# Designing a minibinder against a DUF1428 protein

A histidine sits on a short stretch of helix in the target, a DUF1428 domain-containing protein from Alphaproteobacteria. Its ring can both pack against a partner and form hydrogen bonds. Nearby lie another helix, a loop rich in hydrophobic residues and the edge of a strand.

Target sequence: MSYVNDSVTPVPSDARDAYVASAKQAWALLAEYGALEISENWGDKVPSGQHTDFLRAVDLRDDETIVFSWVRWPDRDTAERCEAAMQNDHRFGALPMPFDGTRMIYGGFTNLFTARADDTPPR

Starting design, a 69-residue minibinder: SLEELIEAAIKAAEEGSEEAREEVYRAVSEYIKKELGKDFNPPQLAWLANQLIRALEELAAERRRRRRQ

Modelled complex:
């Protein structure tokens, strides 16, 4: 059963290129530990809500943009081995991280369902 | 302790070795867990370690400049 780590990060709006460069470096390490996919998504239309929203979740500031991210793992054990390695493999601490990490949110999720459009050509 | 972290950072700056950098990261990670709390998520721990290491490198460089020997 696949496993996903999701995060929401408040990134300075003028740091988009630096964030993408950071994410590419992080991917090399994550792929080494067995990650299957990374996706980094720059906020465009992120509305406020009546009770809560993405903006409040990270206490977004006026000069920041929401980044919604996930990393897909083959299973929970593989993801957990990487999490343990983040505490010991100094290469994770050497990554450029052009954002306020104290306000990011992060969690692990068991994949319940995934569907992709199938574009099988006719015979 | 903080003093042990600064000395480790000085050693890493003088040696430039991967082993010395790894020792600094491990010591910083333990310091964060012990002194700042256990509830940081893994990316936050890496972020905090990065911030602290940069501060330690600045302090180490300043101490090296002030030492005549």
């Amino acid at each position: 059963m696949s496993y996903v780590n999701d995060s929401v990060t408040p990134v300075p709006s003028d740091a988009r290129d630096a964030y993408v460069a950071s994410a590419k470096q992080a991917w090399a390490l994550l792929a080494e530990y067995g990650a299957l996919e990374i996706s980094e998504n720059w906020g465009d239309k992120v509305p406020s809500g009546q009770h809560t929203d993405f903006l409040r979740a990270v206490d977004l500031r006026d000069d920041e943009t929401i980044v919604f991210s996930w990393v897909r793992w083959p299973d929970r054990d593989t993801a957990e081995r990487c999490e343990a390695a983040m505490q010991n493999d100094h290469r994770f601490g050497a990554l450029p991280m052009p954002f306020d990490g104290t306000r990011m949110i992060y969690g692990g999720f068991t994949n319940l369902f995934t569907a992709r459009a199938d574009d099988t050509p006719p015979r | 302790s903080l003093e042990e972290l600064i000395e480790a950072a000085i050693k890493a700056a003088e040696e430039g070795s991967e082993e010395a950098r790894e020792e600094v990261y491990r010591a910083v990670s333990e310091y964060i867990k012990k002194e700042l709390g256990k509830d940081f998520n893994p990316p936050q721990l890496a972020w905090l370690a990065n911030q602290l290491i940069r501060a330690l490198e600045e302090l180490a460089a300043e101490r090296r400049r002030r030492r005549r020997q």

Nothing here is measured in a laboratory: every structure and every outcome comes from a prediction model.

The site runs from target E83 to Y106, so all lower residue numbers belong to the binder. Binder helix 2 faces target H90 and the residues just before it, using E18, R21, E22, Y25 and K33. Binder helix 3 begins with P42 and P43 against target Y106, and continues through W47 and N50 along the loop from target L95 to D100. Each step makes one or two substitutions in the parent sequence, the best design found up to that point.

## The start of helix 3 and the histidine contact

Step 1. If the binder is given P42->L + R54->A, it will likely bind the target less well. P42 rests against target E83, M86 and Y106. Leucine keeps E83 and reaches Q87 but leaves M86 and Y106, and binder A46 comes away from target F92. Farther along helix 3, R54 only grazes target P96, and alanine makes no lasting contact. Proline suits the first turn of a helix, and its compact ring may fit here better than leucine, although the paired substitutions cannot be judged separately.

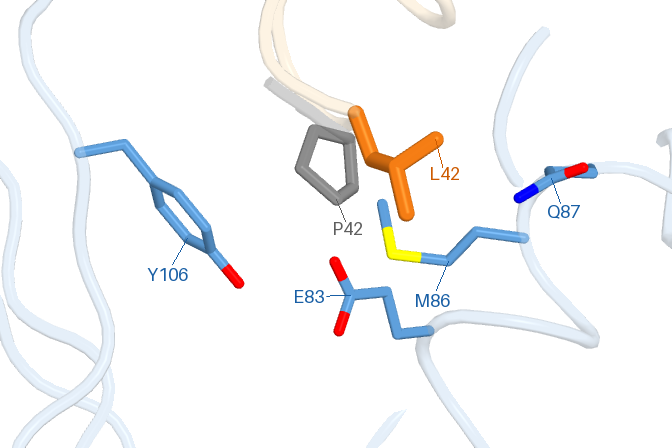
P42->L beside target E83, M86, Q87 and Y106, with the old side chain in gray, the new one in orange and target residues in blue. Only one of the repeated predictions is pictured each time, with dashes for its possible hydrogen bonds; the text counts only contacts that most of the models share.

Step 2. For E18->D, the model expects binding to hold about level. E18 on helix 2 both touches target H90 and forms a hydrogen bond with it. Aspartate, one carbon shorter, keeps the touch and the negative charge but loses the bond, which therefore seems to contribute little. The parent sequence keeps E18.

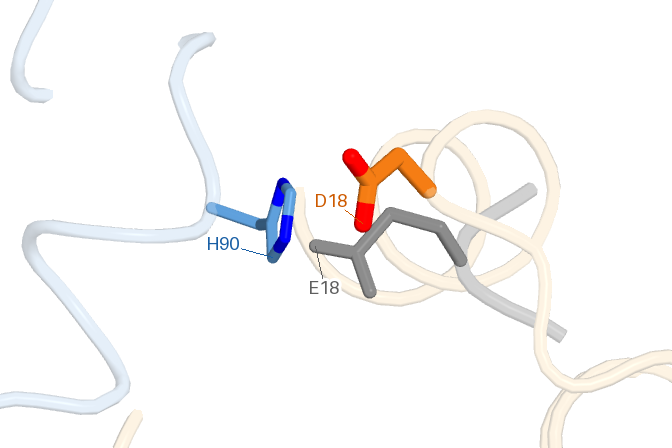
E18->D next to target H90.

Step 3. Carrying P42->L + N50->E, the binder is predicted to interact far more weakly than the parent sequence does. The model cannot place it reliably, so only the old contacts are informative. N50 lies against target G93 and M97 and forms hydrogen bonds with the backbone of G93 and L95. An asparagine amide can donate to backbone carbonyls, whereas a charged glutamate cannot. That mismatch plausibly adds to any cost of leucine at 42.

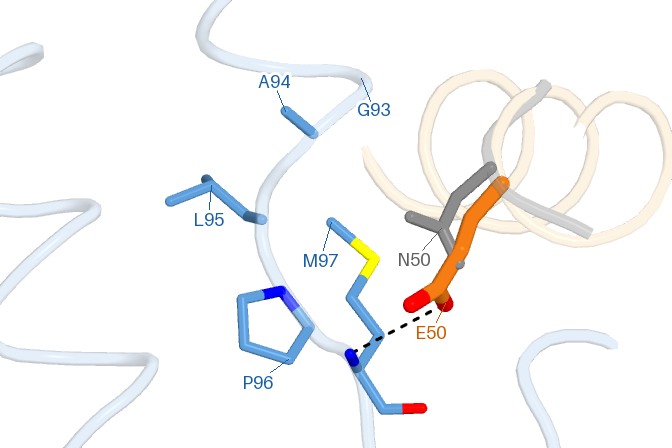
N50->E beside the target stretch from G93 to M97.

Step 4. On helix 2, E18->K weakens predicted binding. Lysine loses the hydrogen bond to target H90 and hardly reaches the ring. Since aspartate gives up the same bond without penalty, the likelier causes are the lost packing and the reversed charge. A histidine that may carry some positive charge is a better neighbor for an acid.

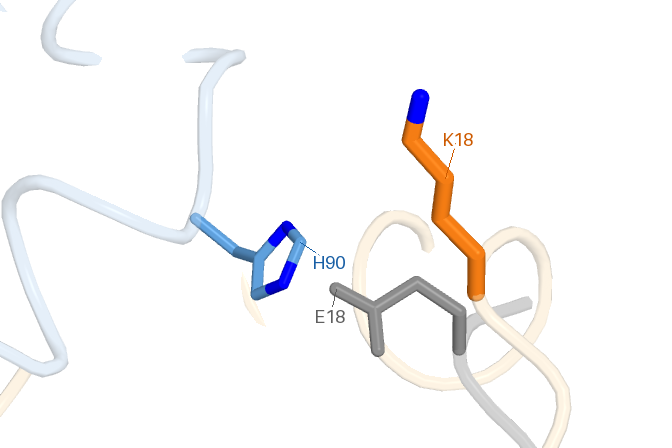
E18->K next to target H90.

## The target loop and the helix 2 tyrosine

Step 5. The modelled effect of W47->L + N50->V is to reduce binding sharply, and no dependable pose emerges. In the parent sequence, W47 spreads across target M97, F99, D100, G101 and T102 and forms a hydrogen bond with the F99 backbone. Leucine offers less surface than this broad ring, and valine cannot make the backbone hydrogen bonds of N50. Either loss, or both, could be responsible.

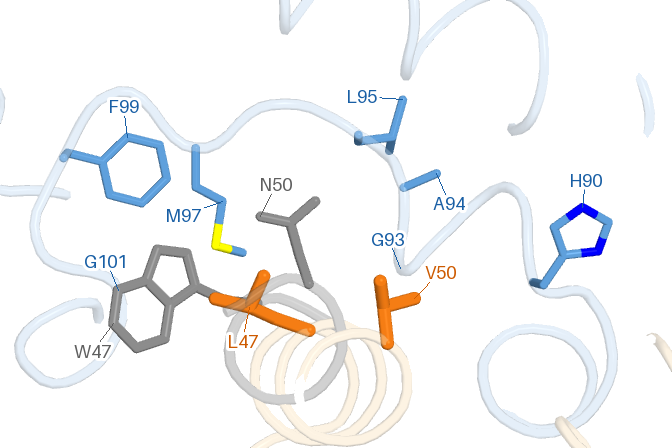
W47->L + N50->V beside target G93, L95, M97, F99 and G101.

Step 6. Given A46->T + W47->G, the binder will likely hold the target less well. Again its placement is uncertain. A46 originally touches target F92, and threonine brings a hydroxyl to that hydrophobic spot. Glycine removes the entire ring at 47 and tends to destabilize helices. The missing ring is an obvious suspect, but this pair does not isolate it.

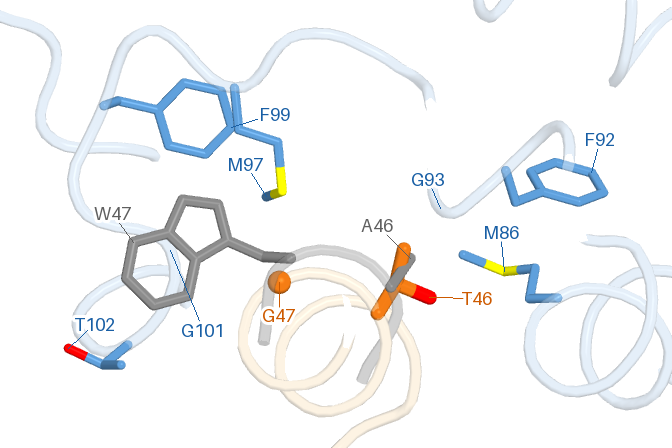
A46->T + W47->G beside target M86, F92, M97, F99 and G101.

Step 7. With Y25->P, the model expects binding to fall. Y25 lies along target Q87, N88, D89, H90 and G93 and forms a hydrogen bond with the M86 backbone. Proline retains only H90. Other contacts rearrange: binder E18 loses its bond to H90, E22 leaves that ring as S29 meets it, and K33 switches from target Q87 to N88. The substitution probably costs both a broad contact surface and the regular shape of helix 2, since proline fits poorly in mid-helix.

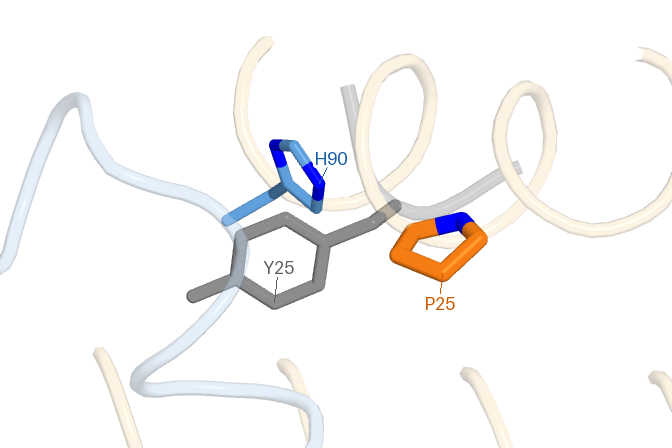
Y25->P near target H90, with the old binder laid onto the new pose.

## The middle of helix 3 and its neighbors

Step 8. Carrying A46->V, the binder forms a stronger predicted interaction than the parent sequence. Alanine touches only target F92, while valine also reaches M86 and M97. Its two extra methyl groups appear to fill spare room among these hydrophobic side chains. That seems to outweigh the loss of the binder's K33 hydrogen bond to target Q87 and of its N50 contact with M97. V46 joins the parent sequence.

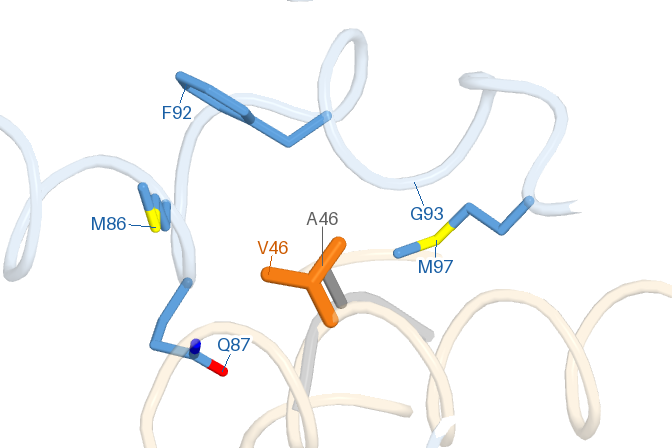
A46->V among target M86, Q87, F92, G93 and M97.

Step 9. In helix 3, P42->D + V46->Q greatly weakens predicted binding. Aspartate gives up the proline's contacts with target E83 and Y106, perhaps because the two acids repel. Glutamine only brushes M86, F92, G93 and M97, where valine sat snugly against the hydrophobic side chains. Binder N41 and Q44 also lose some contacts, and a new bond from N50 to the target F92 backbone does not compensate. Both substitutions put polar groups where nonpolar ones had packed, and their shares of the loss are unknown.

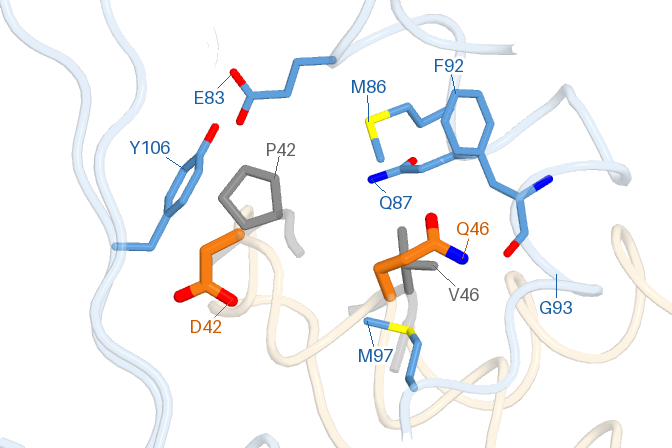
P42->D + V46->Q beside target E83, M86, F92, M97 and Y106.

Step 10. What E22->N + W47->Y does, in the model, is boost binding. On helix 2, E22 merely rests on target H90, whereas asparagine forms a hydrogen bond with its backbone. Tyrosine at 47 gives up F99 but still covers M97, D100, G101 and T102, so a smaller aromatic ring appears sufficient. Elsewhere, binder R21 meets target H90, R26 meets N88, and N41 trades contact with Y106 for a bond to the M104 backbone, while Q44 loses some contacts. Neither substitution can claim the gain alone, and both are carried forward.

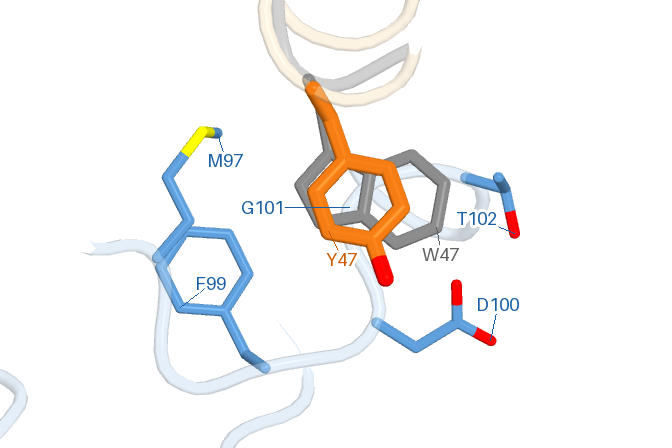
W47->Y beside target M97, F99, D100, G101 and T102.

Step 11. If the binder is given Y47->G, it will likely bind far less well. Glycine scarcely touches target M97 and leaves D100, G101 and T102 uncovered, and binder N50 also slips off M97. This single substitution shows how much the prediction depends on position 47. The lost ring surface is the likely reason, perhaps compounded by a more flexible helix.

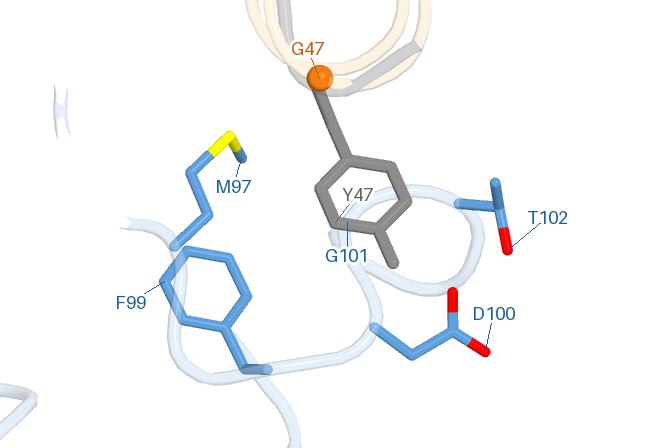
Y47->G beside target M97, F99, D100, G101 and T102.

## The face of helix 2 and the first turns of helix 3

Step 12. For R21->K + S29->V, the model expects binding to rise. Lysine rests on target H90 much as arginine does and preserves the positive charge. S29 only skims target Q87, but valine packs against it, presumably using the glutamine's nonpolar stem. Binder P42 also regains contact with target M86. The contacts point toward valine as the contributor, though it is not tested alone. Both substitutions enter the parent sequence.

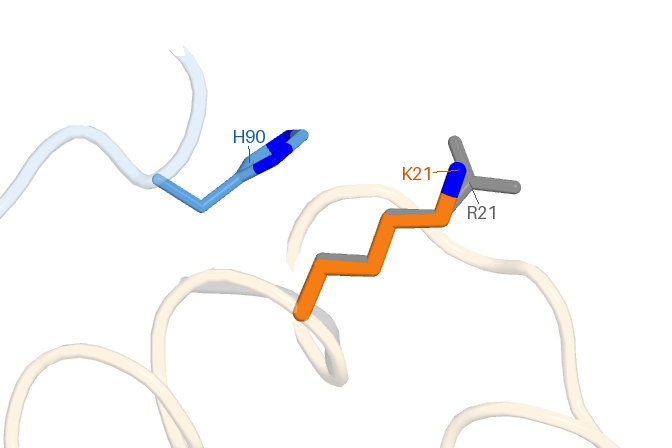
R21->K next to target H90.

Step 13. Carrying P42->Y, the binder is predicted to interact more weakly than the parent sequence. Tyrosine keeps target E83 and Y106 but exchanges M86 for Q87. The effects spread along helix 3: Q44 loses its bond to the target M104 backbone, L45 leaves Q87, and L48 leaves T102. A bulky residue at the helix's start seems to push the following turns out of position.

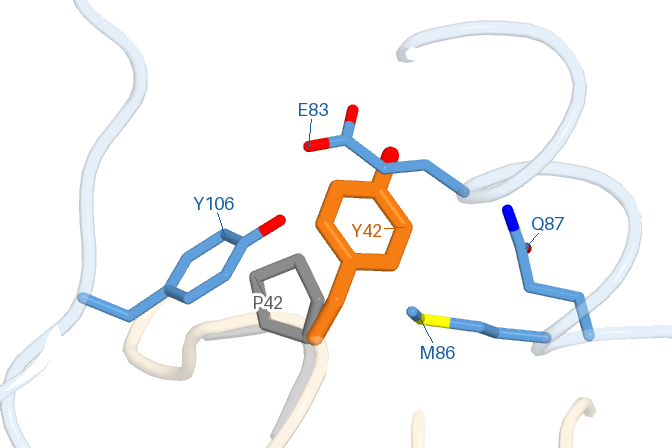
P42->Y among target E83, M86, Q87 and Y106.

Step 14. Across the two helices, N22->Q + P42->W strongly weakens predicted binding. Locally, both residues look productive. Glutamine keeps the bond to the target H90 backbone and adds one to that of N88, while tryptophan forms a hydrogen bond with E83 and touches Q87. However, position 42 loses M86 and Y106, and binder Q44 and L48 lose the same contacts as in step 13. That resemblance suggests trouble at 42, without clearing Q22. Extra hydrogen bonds do not guarantee a better overall fit.

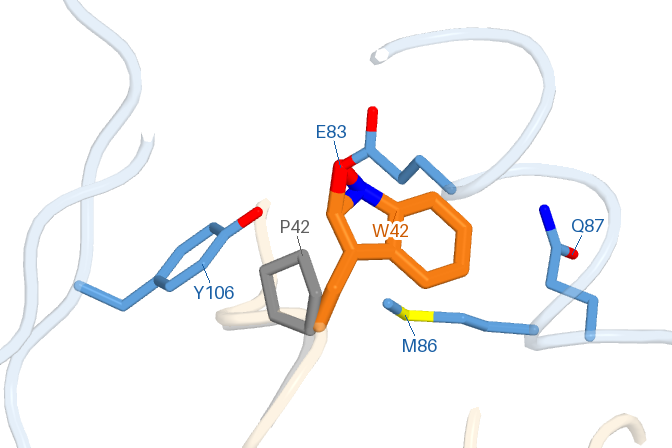
P42->W among target E83, M86, Q87 and Y106.

Step 15. The computed effect of P43->M + L48->Q is to reduce binding. Methionine keeps the proline's contacts with target M104 and Y106 and adds M86, but binder P42 loses M86 in turn. Glutamine at 48 only grazes target T102, which leucine packs against. A less rigid helix start and a weaker nonpolar contact are both plausible causes, and the pair does not distinguish them.

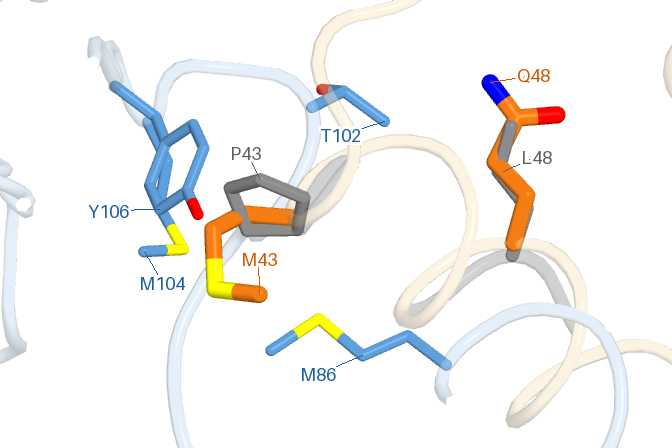
P43->M + L48->Q beside target M86, T102, M104 and Y106.

Step 16. Given V29->A + Y47->L, the binder will likely bind much less well. Alanine still touches target Q87, though with less surface. Leucine keeps M97 and G101 but loses D100 and T102, and binder L48 also leaves T102. A restored bond from binder Q44 to the target G101 backbone does not make up the difference. Although V29->A may contribute, the result agrees with the other variants at 47 in suggesting that this loop prefers a flat aromatic ring.

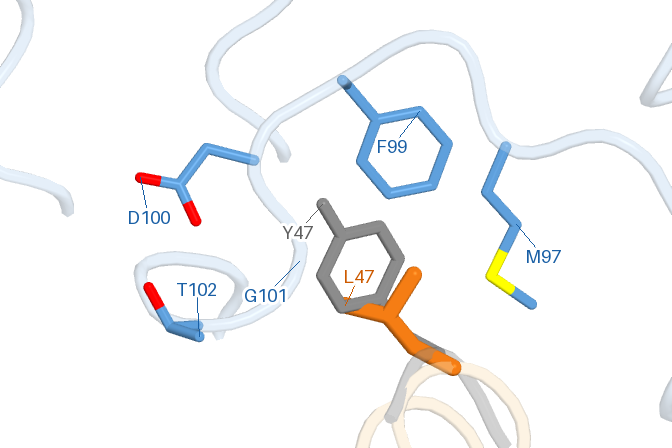
Y47->L beside target M97, F99, D100, G101 and T102.

## What this target wants from a binder

The best design is the one from step 12. It differs from the start by R21->K + E22->N + S29->V + A46->V + W47->Y, is predicted to bind far better, and has a confidently modelled interface.

Final sequence: SLEELIEAAIKAAEEGSEEAKNEVYRAVVEYIKKELGKDFNPPQLVYLANQLIRALEELAAERRRRRRQ

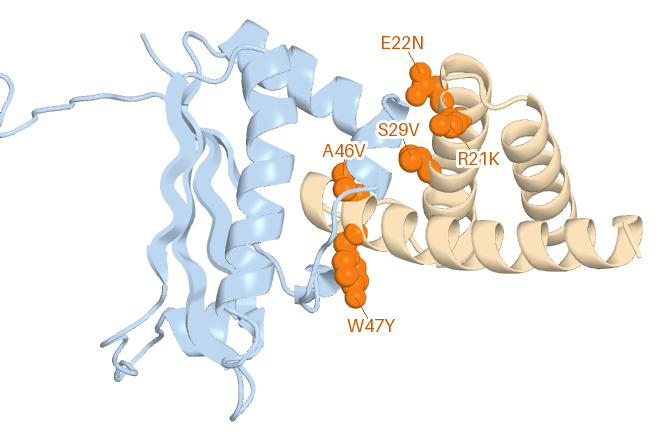
The whole final complex, with the target in pale blue, the binder in pale orange and the side chains that differ from the start as orange spheres.

On binder helix 3, the predictions favor an aromatic ring at 47, tyrosine or tryptophan, lying across the target from M97 to T102. Beside it, they favor valine at 46 against target M86 and F92, the clearest gain from a single substitution. They also favor keeping the compact proline at 42. Evidence from paired substitutions supports keeping P43 against target M104 and Y106, L48 against T102, and N50 as an amide partner for the backbone of G93 and L95.

On helix 2, the predictions favor Y25 stretched along the target from M86 to G93, and an acid of either length at 18 beside H90. K21 against H90, N22 bonded to its backbone and V29 against Q87 complete the preferred face, although each arrives with a second substitution.

The predictions disfavor lysine at 18, proline at 25, a bulky residue at 42 and glycine at 47. Less directly, they argue against aspartate at 42, polar residues at 46 or 48, leucine at 47, and a side chain at 50 that cannot donate a hydrogen bond.